Mutating a Minibinder Against an Archaeal PUA-Like Domain

The starting design is a 63-residue minibinder that lays four strands and their loops against its target, the RNA-binding PUA-like domain-containing protein of rRNA small subunit methyltransferase F from Thermococci.

Target sequence: MDVRELLIEQYGYAPDDLVLEVRGKRIYAYKPCELKEEGHEGIYIGAIEKDGIRLTIEGAFIIGPKAEKNVIELDDEKARAWMSGKDVEVGVKGNAWVILKWRNFWLGGGKLVDGVVKNYVPKERRLVL

Starting binder sequence: MSENLVEALVVDREEGELYPAEIDIDEDEEAREAVKQFENWGDSPFVVSIEIGDYIIYLVKQR

Backbone model:
Amino acid sequence: MDVRELLIEQYGYAPDDLVLEVRGKRIYAYKPCELKEEGHEGIYIGAIEKDGIRLTIEGAFIIGPKAEKNVIELDDEKARAWMSGKDVEVGVKGNAWVILKWRNFWLGGGKLVDGVVKNYVPKERRLVL
Amino acid sequence: MSENLVEALVVDREEGELYPAEIDIDEDEEAREAVKQFENWGDSPFVVSIEIGDYIIYLVKQR
């Protein structure tokens, strides 16, 4: 199953106007007709995990606005905790890769396991509390 | 002038704050340079980040 099929299965959407390139476990996105200038590298949007695709913050911004499922909204306190590198408890049962939304922003992907979303915010992007 | 305002998510690492903002790219050279990537992006949603001191600023492509 290719990356587009996995994104549709997991999130209900995959971009039609972007090229998705896999380099190892990492997925990069670019617009082929607009990326011919000066050594494009694409944008790192997600990682292939054993049981699905985990989105980066950039990937969540690209996929999240058009996603049809596996989106969890966080309140202000949980968004702060999430961006500090903490797992967050949510009122949603299940086991799936999800996208975290705060207001009109997209805070990346996480793994929902039995009401808790496991954190993958990179250390260098975390709030220092 | 409103065309110079870019929606942003601000991560203030030192103060431990997370908040929305609007960035005036006429007043911020690093942000102005970063949003040039929007011109080469397709019709899909997009974001670019810049790092200024202890801030990480996610500049959101407007559609």

The binder's first two strands meet target Trp102, Phe105 and the tail around Leu127. Its other two strands cover target Ile57, Phe61 and Ile62, while a loop carrying binder Trp41 lies near target Asp17 and Ile43. All structures and outcomes here are computed, with nothing measured at the bench. Each variant is made from, and compared with, the best design so far, called the template.

1. With methionine in place of Asp43, the binder ranks far worse. This loop aspartate hydrogen-bonds through its backbone to target Asp17, despite their like charges. Methionine removes that repulsion, yet the variant cannot be placed reliably on the target. The loop may need aspartate to hold its shape.

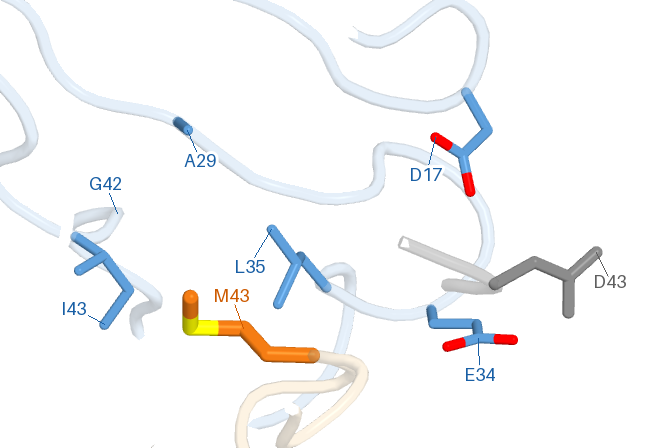
Methionine in place of Asp43, laid onto the template's pose near target Asp17 and Ile43, with the old side chain gray, the new one orange and target residues blue. These views use one predicted model apiece and draw its polar contacts as dashes; some don't hold up in repeat predictions, and the text doesn't count them.

2. Arginine in place of Tyr58 greatly reduces predicted binding. The tyrosine, on the fourth strand, rests against target Ile57, whereas the variant has no dependable docked position. A flexible cation probably suits this nonpolar patch poorly, especially with target Arg125 nearby.

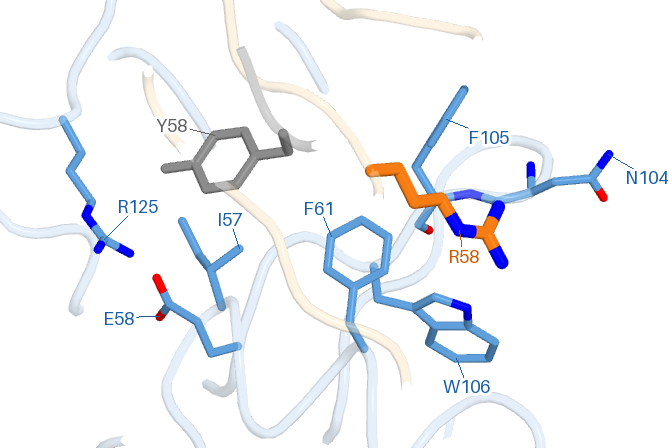
Arginine in place of Tyr58, laid onto the template's pose near target Ile57, Phe61 and Arg125.

3. Lysine in place of Glu15 leaves predicted binding essentially unchanged. Neither side chain makes lasting contact with the target from this loop, which may explain why charge reversal is tolerated. Binder Ser44 loses its contact with target Leu18 at no evident cost.

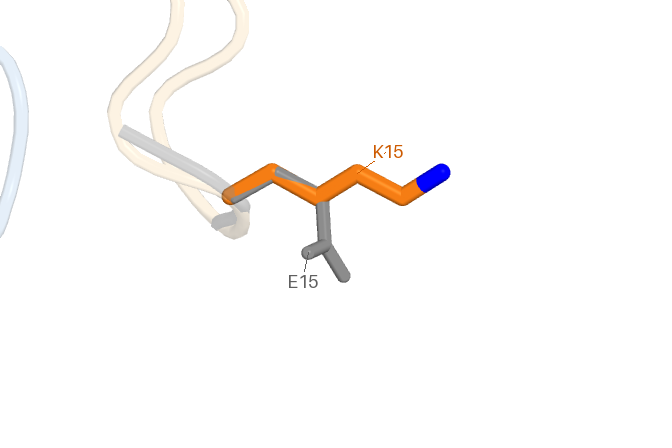
Lysine in place of Glu15, with no target residue close enough to draw.

4. The variant with valine in place of Asn40 ranks worse. The helical asparagine only grazes target Lys31, while valine presses against target Glu34 and His40. Meanwhile, binder Asp43 and Ser44 lose their backbone hydrogen bonds to target Asp17, and Ser44 leaves target Leu18. Valine's branched side chain favors helices poorly, which may outweigh the added packing.

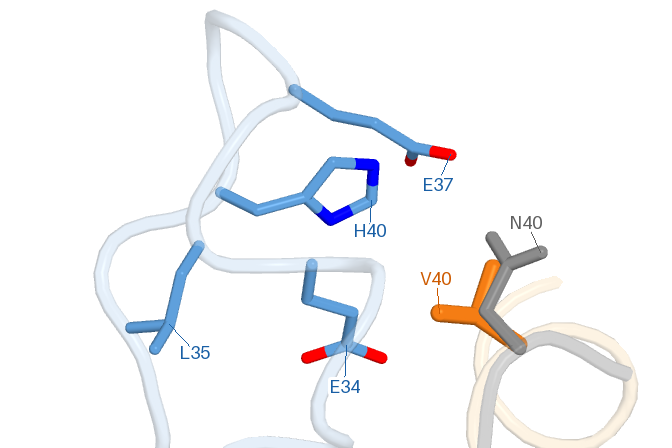
Valine in place of Asn40, beside target Glu34 and His40.

5. With isoleucine in place of Arg13, predicted binding is about the same. This loop position keeps its main-chain hydrogen bond with target Val128 but loses the bond to the backbone of target Arg126. Binder Tyr58 gains a hydrogen bond to target Arg125, and Ser44 slips off target Leu18. Arginine's side chain appears dispensable.

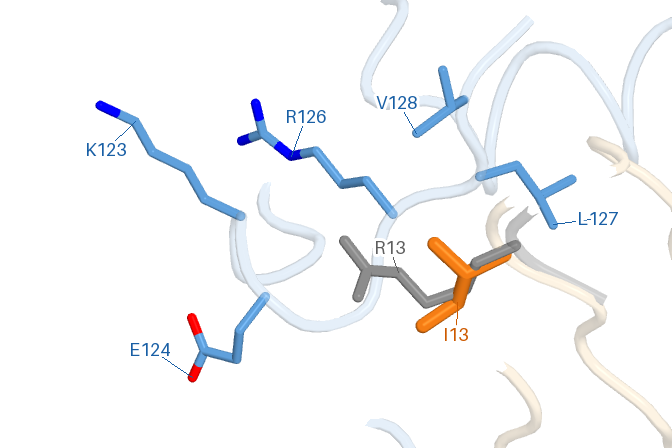
Isoleucine in place of Arg13, near target Arg126, Leu127 and Val128.

6. A binder with valine in place of Leu18 is predicted to bind far worse. From the second strand, leucine reaches target Ala79, Met83 and Trp102. The shorter valine touches Trp102 and Leu127 but misses the first two, probably leaving a hydrophobic pocket underfilled. Binder Asp43 and Ser44 also lose their backbone bonds to target Asp17.

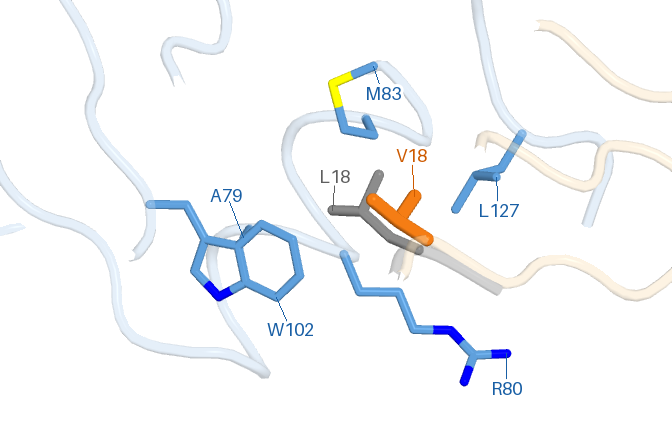
Valine in place of Leu18, among target Ala79, Met83, Trp102 and Leu127.

7. Asparagine in place of Arg13 greatly improves predicted binding, and this variant becomes the template. Asparagine hydrogen-bonds to the backbones of target Arg126 and Val128 and also lies against Val128. Its short amide seems to fit the tail's exposed peptide groups in a way that neither arginine nor isoleucine can. Binder Pro20 gains contact with target Arg103, and Ser49 bonds to target Arg125. The Asp43 and Ser44 backbone bonds to target Asp17 vanish here too, so their loss alone is unlikely to explain variants 4 and 6.

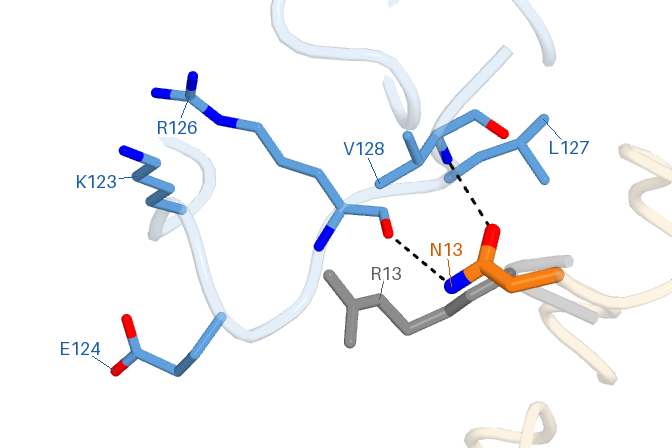
Asparagine in place of Arg13, alongside target Arg126, Leu127 and Val128.

8. Combining lysine in place of Gly42, isoleucine in place of Phe46 and phenylalanine in place of Val47 gives a variant that ranks far worse. Position 42 loses its faint contact with target Lys31. On the third strand, position 46 keeps target Ile43 but trades Ile62 for Leu18, Tyr30 and Lys31, while position 47 abandons target Glu58 and Phe61. Binder Trp41 also leaves target Leu18 and Ile43. This region appears to shift, though no single mutation can be blamed.

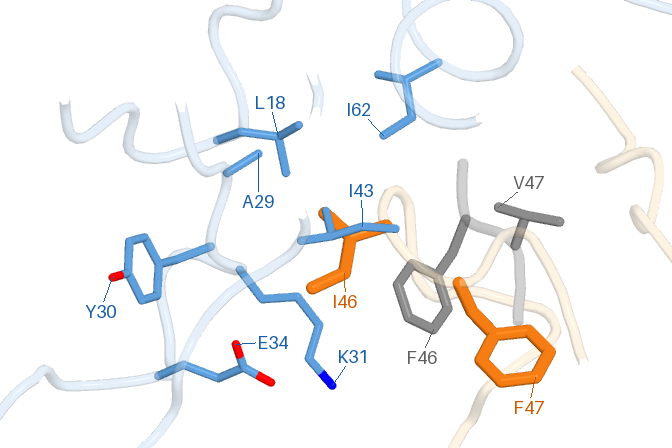
Isoleucine in place of Phe46 and phenylalanine in place of Val47, with the old binder laid onto the new pose near target Tyr30, Lys31, Ile43 and Ile62.

9. Predicted binding is effectively unchanged by glutamine in place of Gly16. This second-strand position retains its backbone hydrogen bond to target Arg80, and glutamine adds a bond to the backbone of target Val128 and packing against Leu129. Binder Glu7 gains a bond to target Asn104, while Pro20 leaves target Arg103. There is evidently room for a long side chain, but added contacts need not bring a gain.

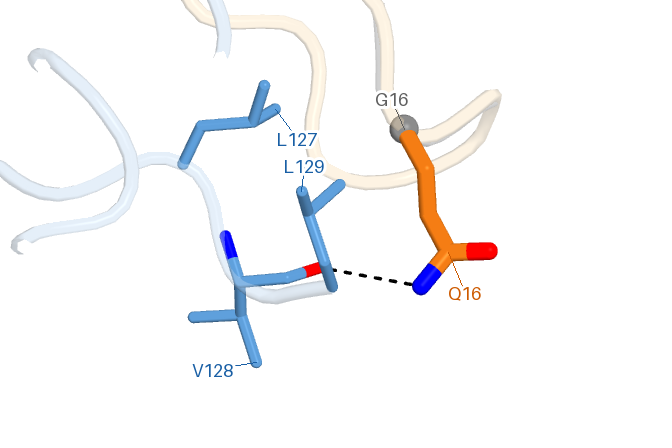
Glutamine in place of Gly16, near target Val128 and Leu129.

10. With tyrosine in place of Asp12, the design ranks far worse. The aspartate, on the first strand, only brushes target Leu127, yet the variant yields no trustworthy arrangement on the target. So slight a contact does not explain the result; the bulky ring may disturb the adjoining loop that presents binder Asn13.

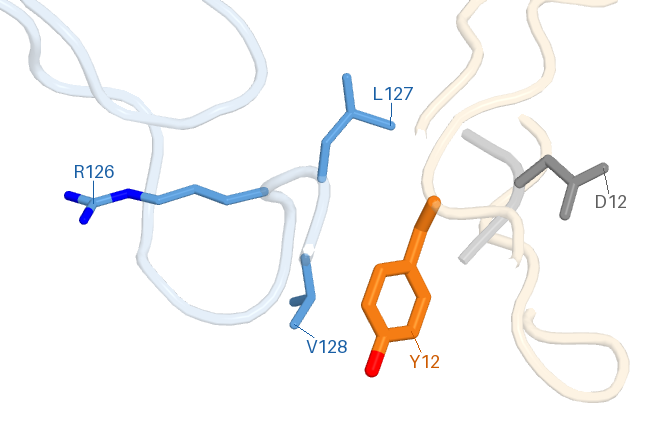
Tyrosine in place of Asp12, near target Arg126, Leu127 and Val128.

11. Isoleucine in place of Pro20 sharply reduces predicted binding. Both residues sit on the second strand against target Trp102, Arg103 and Phe105, so the contacts offer no explanation. Proline's compact ring may fit the aromatic faces better, or its rigid backbone may shape the strand.

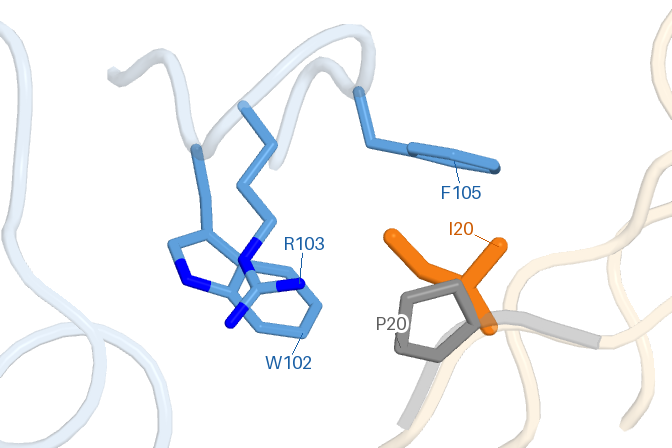
Isoleucine in place of Pro20, against target Trp102, Arg103 and Phe105.

12. With lysine in place of Gly16, threonine in place of Ser44 and phenylalanine in place of Tyr58, the binder ranks better, and all three are carried into the new template. Lysine keeps the backbone bond to target Arg80 and adds one to the backbone of target Val128. Threonine preserves the hydrogen bond to target Asp17 and, with its extra methyl group, reaches target Ile62. Phenylalanine stays on target Ile57 and adds contact with Arg125. The credit cannot be divided, particularly as glutamine made a similar Val128 bond without benefit.

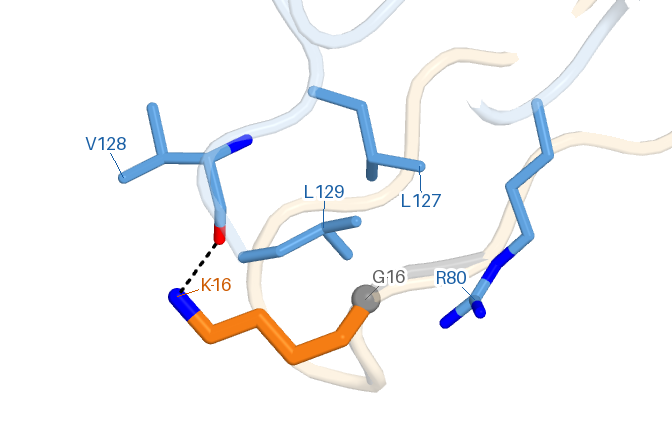
Lysine in place of Gly16, near target Arg80, Val128 and Leu129.

13. A variant carrying leucine in place of Phe46, alanine in place of Val47 and lysine in place of Glu51 ranks about the same. Along the third strand, position 46 moves from target Ile43 to Ile62, position 47 keeps target Phe61 but loses Glu58, and position 51 gives up a marginal contact with target Glu124. Binder Thr44 loses its bond to target Asp17. Smaller nonpolar residues seem acceptable here, at least in this combination.

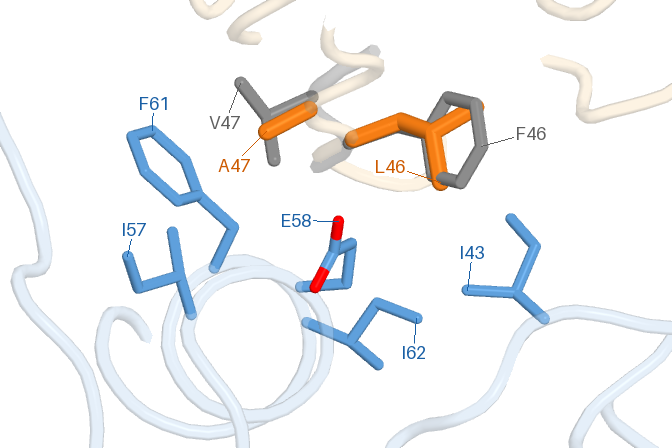
Leucine in place of Phe46 and alanine in place of Val47, near target Ile43, Glu58, Phe61 and Ile62.

14. Histidine in place of Asn40 makes no real difference to predicted binding. In this template the asparagine rests on target Glu34, whereas histidine merely skims target Lys31, Glu34 and Glu37. Together with the valine result, this suggests that packing at this helical position matters little and that a polar residue suits it.

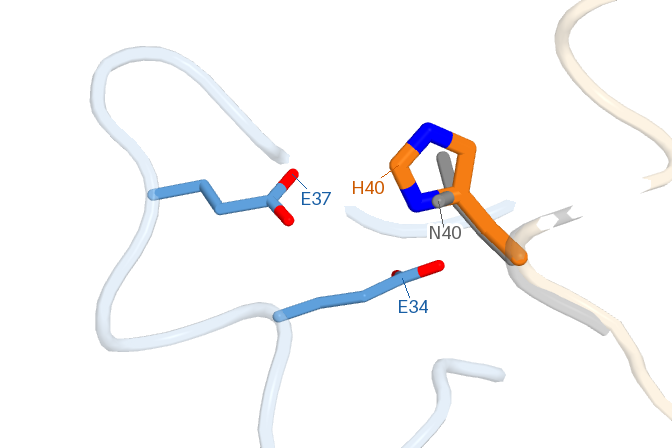
Histidine in place of Asn40, near target Glu34 and Glu37.

15. With proline in place of Glu7, arginine in place of Asn13 and serine in place of Thr44, the design is predicted to bind worse. Proline gives up the first strand's contacts with target Asn104 and Phe105. Arginine bonds to the backbones of target Glu124 and Arg126 but loses Leu127 and Val128, and binder Lys16 also lets go of Val128. Serine holds target Asp17 but not Ile62. The result agrees with the earlier preference for Asn13, although any of the three could contribute.

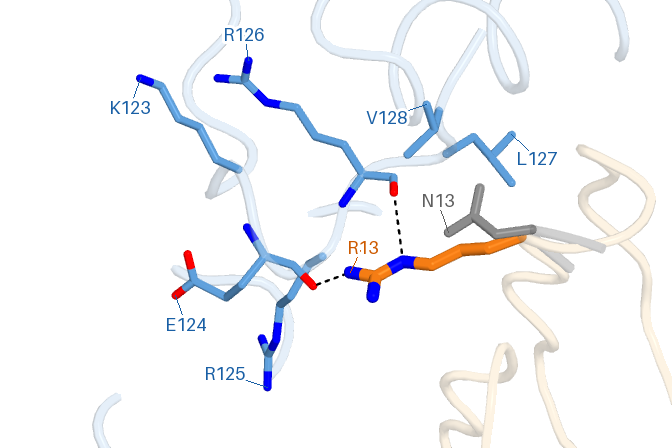
Arginine in place of Asn13, near target Glu124, Arg126, Leu127 and Val128.

16. Predicted binding is reduced by threonine in place of Leu9. On the first strand, leucine spans target Trp102 and Phe105, while threonine reaches only Phe105. The smaller, more polar residue probably covers this aromatic patch too thinly. Binder Asn40 also parts from target Glu34.

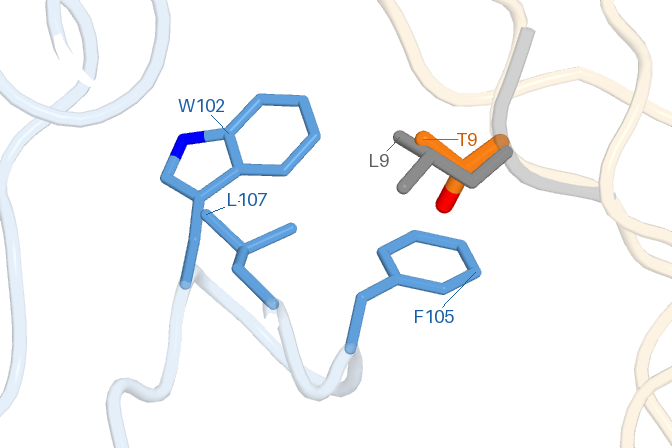
Threonine in place of Leu9, facing target Trp102 and Phe105.

17. The binder ranks worse with alanine in place of Thr44. Threonine both hydrogen-bonds to target Asp17 and touches target Ile62, while alanine scarcely reaches Asp17. Binder Pro45 and Asn40 also lose target Pro65 and Glu34, respectively. Since variant 13 tolerates losing the Asp17 bond, the cost may lie in losing bond and packing together.

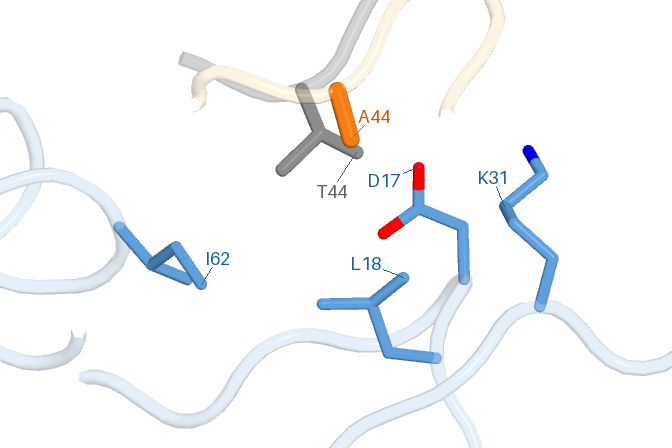
Alanine in place of Thr44, near target Asp17 and Ile62.

The best design overall is variant 12, which differs from the start by carrying Asn13, Lys16, Thr44 and Phe58. It ranks far better than the starting design, and its interface is predicted with confidence.

Final binder sequence: MSENLVEALVVDNEEKELYPAEIDIDEDEEAREAVKQFENWGDTPFVVSIEIGDYIIFLVKQR

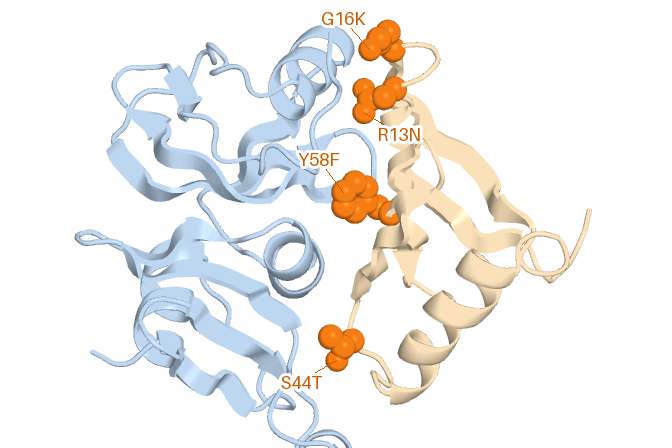
The final complex, with the target pale blue, the binder pale orange and the side chains that differ from the start as orange spheres.

For this target, the predictions favor a close-fitting nonpolar face bordered by hydrogen bonds. Binder position 13 does best with asparagine, whose short amide can engage the backbones of target Arg126 and Val128. Leucine is preferred at binder 18, against target Ala79, Met83 and Trp102, and at binder 9, which joins Pro20 in covering target Trp102 and Phase105's aromatic ring. An aromatic residue at binder 58 suits target Ile57, modest nonpolar residues at 46 and 47 suit target Ile43, Phe61 and Ile62, and threonine at 44 bridges target Asp17 and Ile62. Binder positions 15 and 16 are more forgiving. The predictions argue against shrinking either leucine, putting arginine at 58 or valine at 40, and casually replacing Pro20, Asp12 or Asp43, which seem to matter more than their contacts reveal.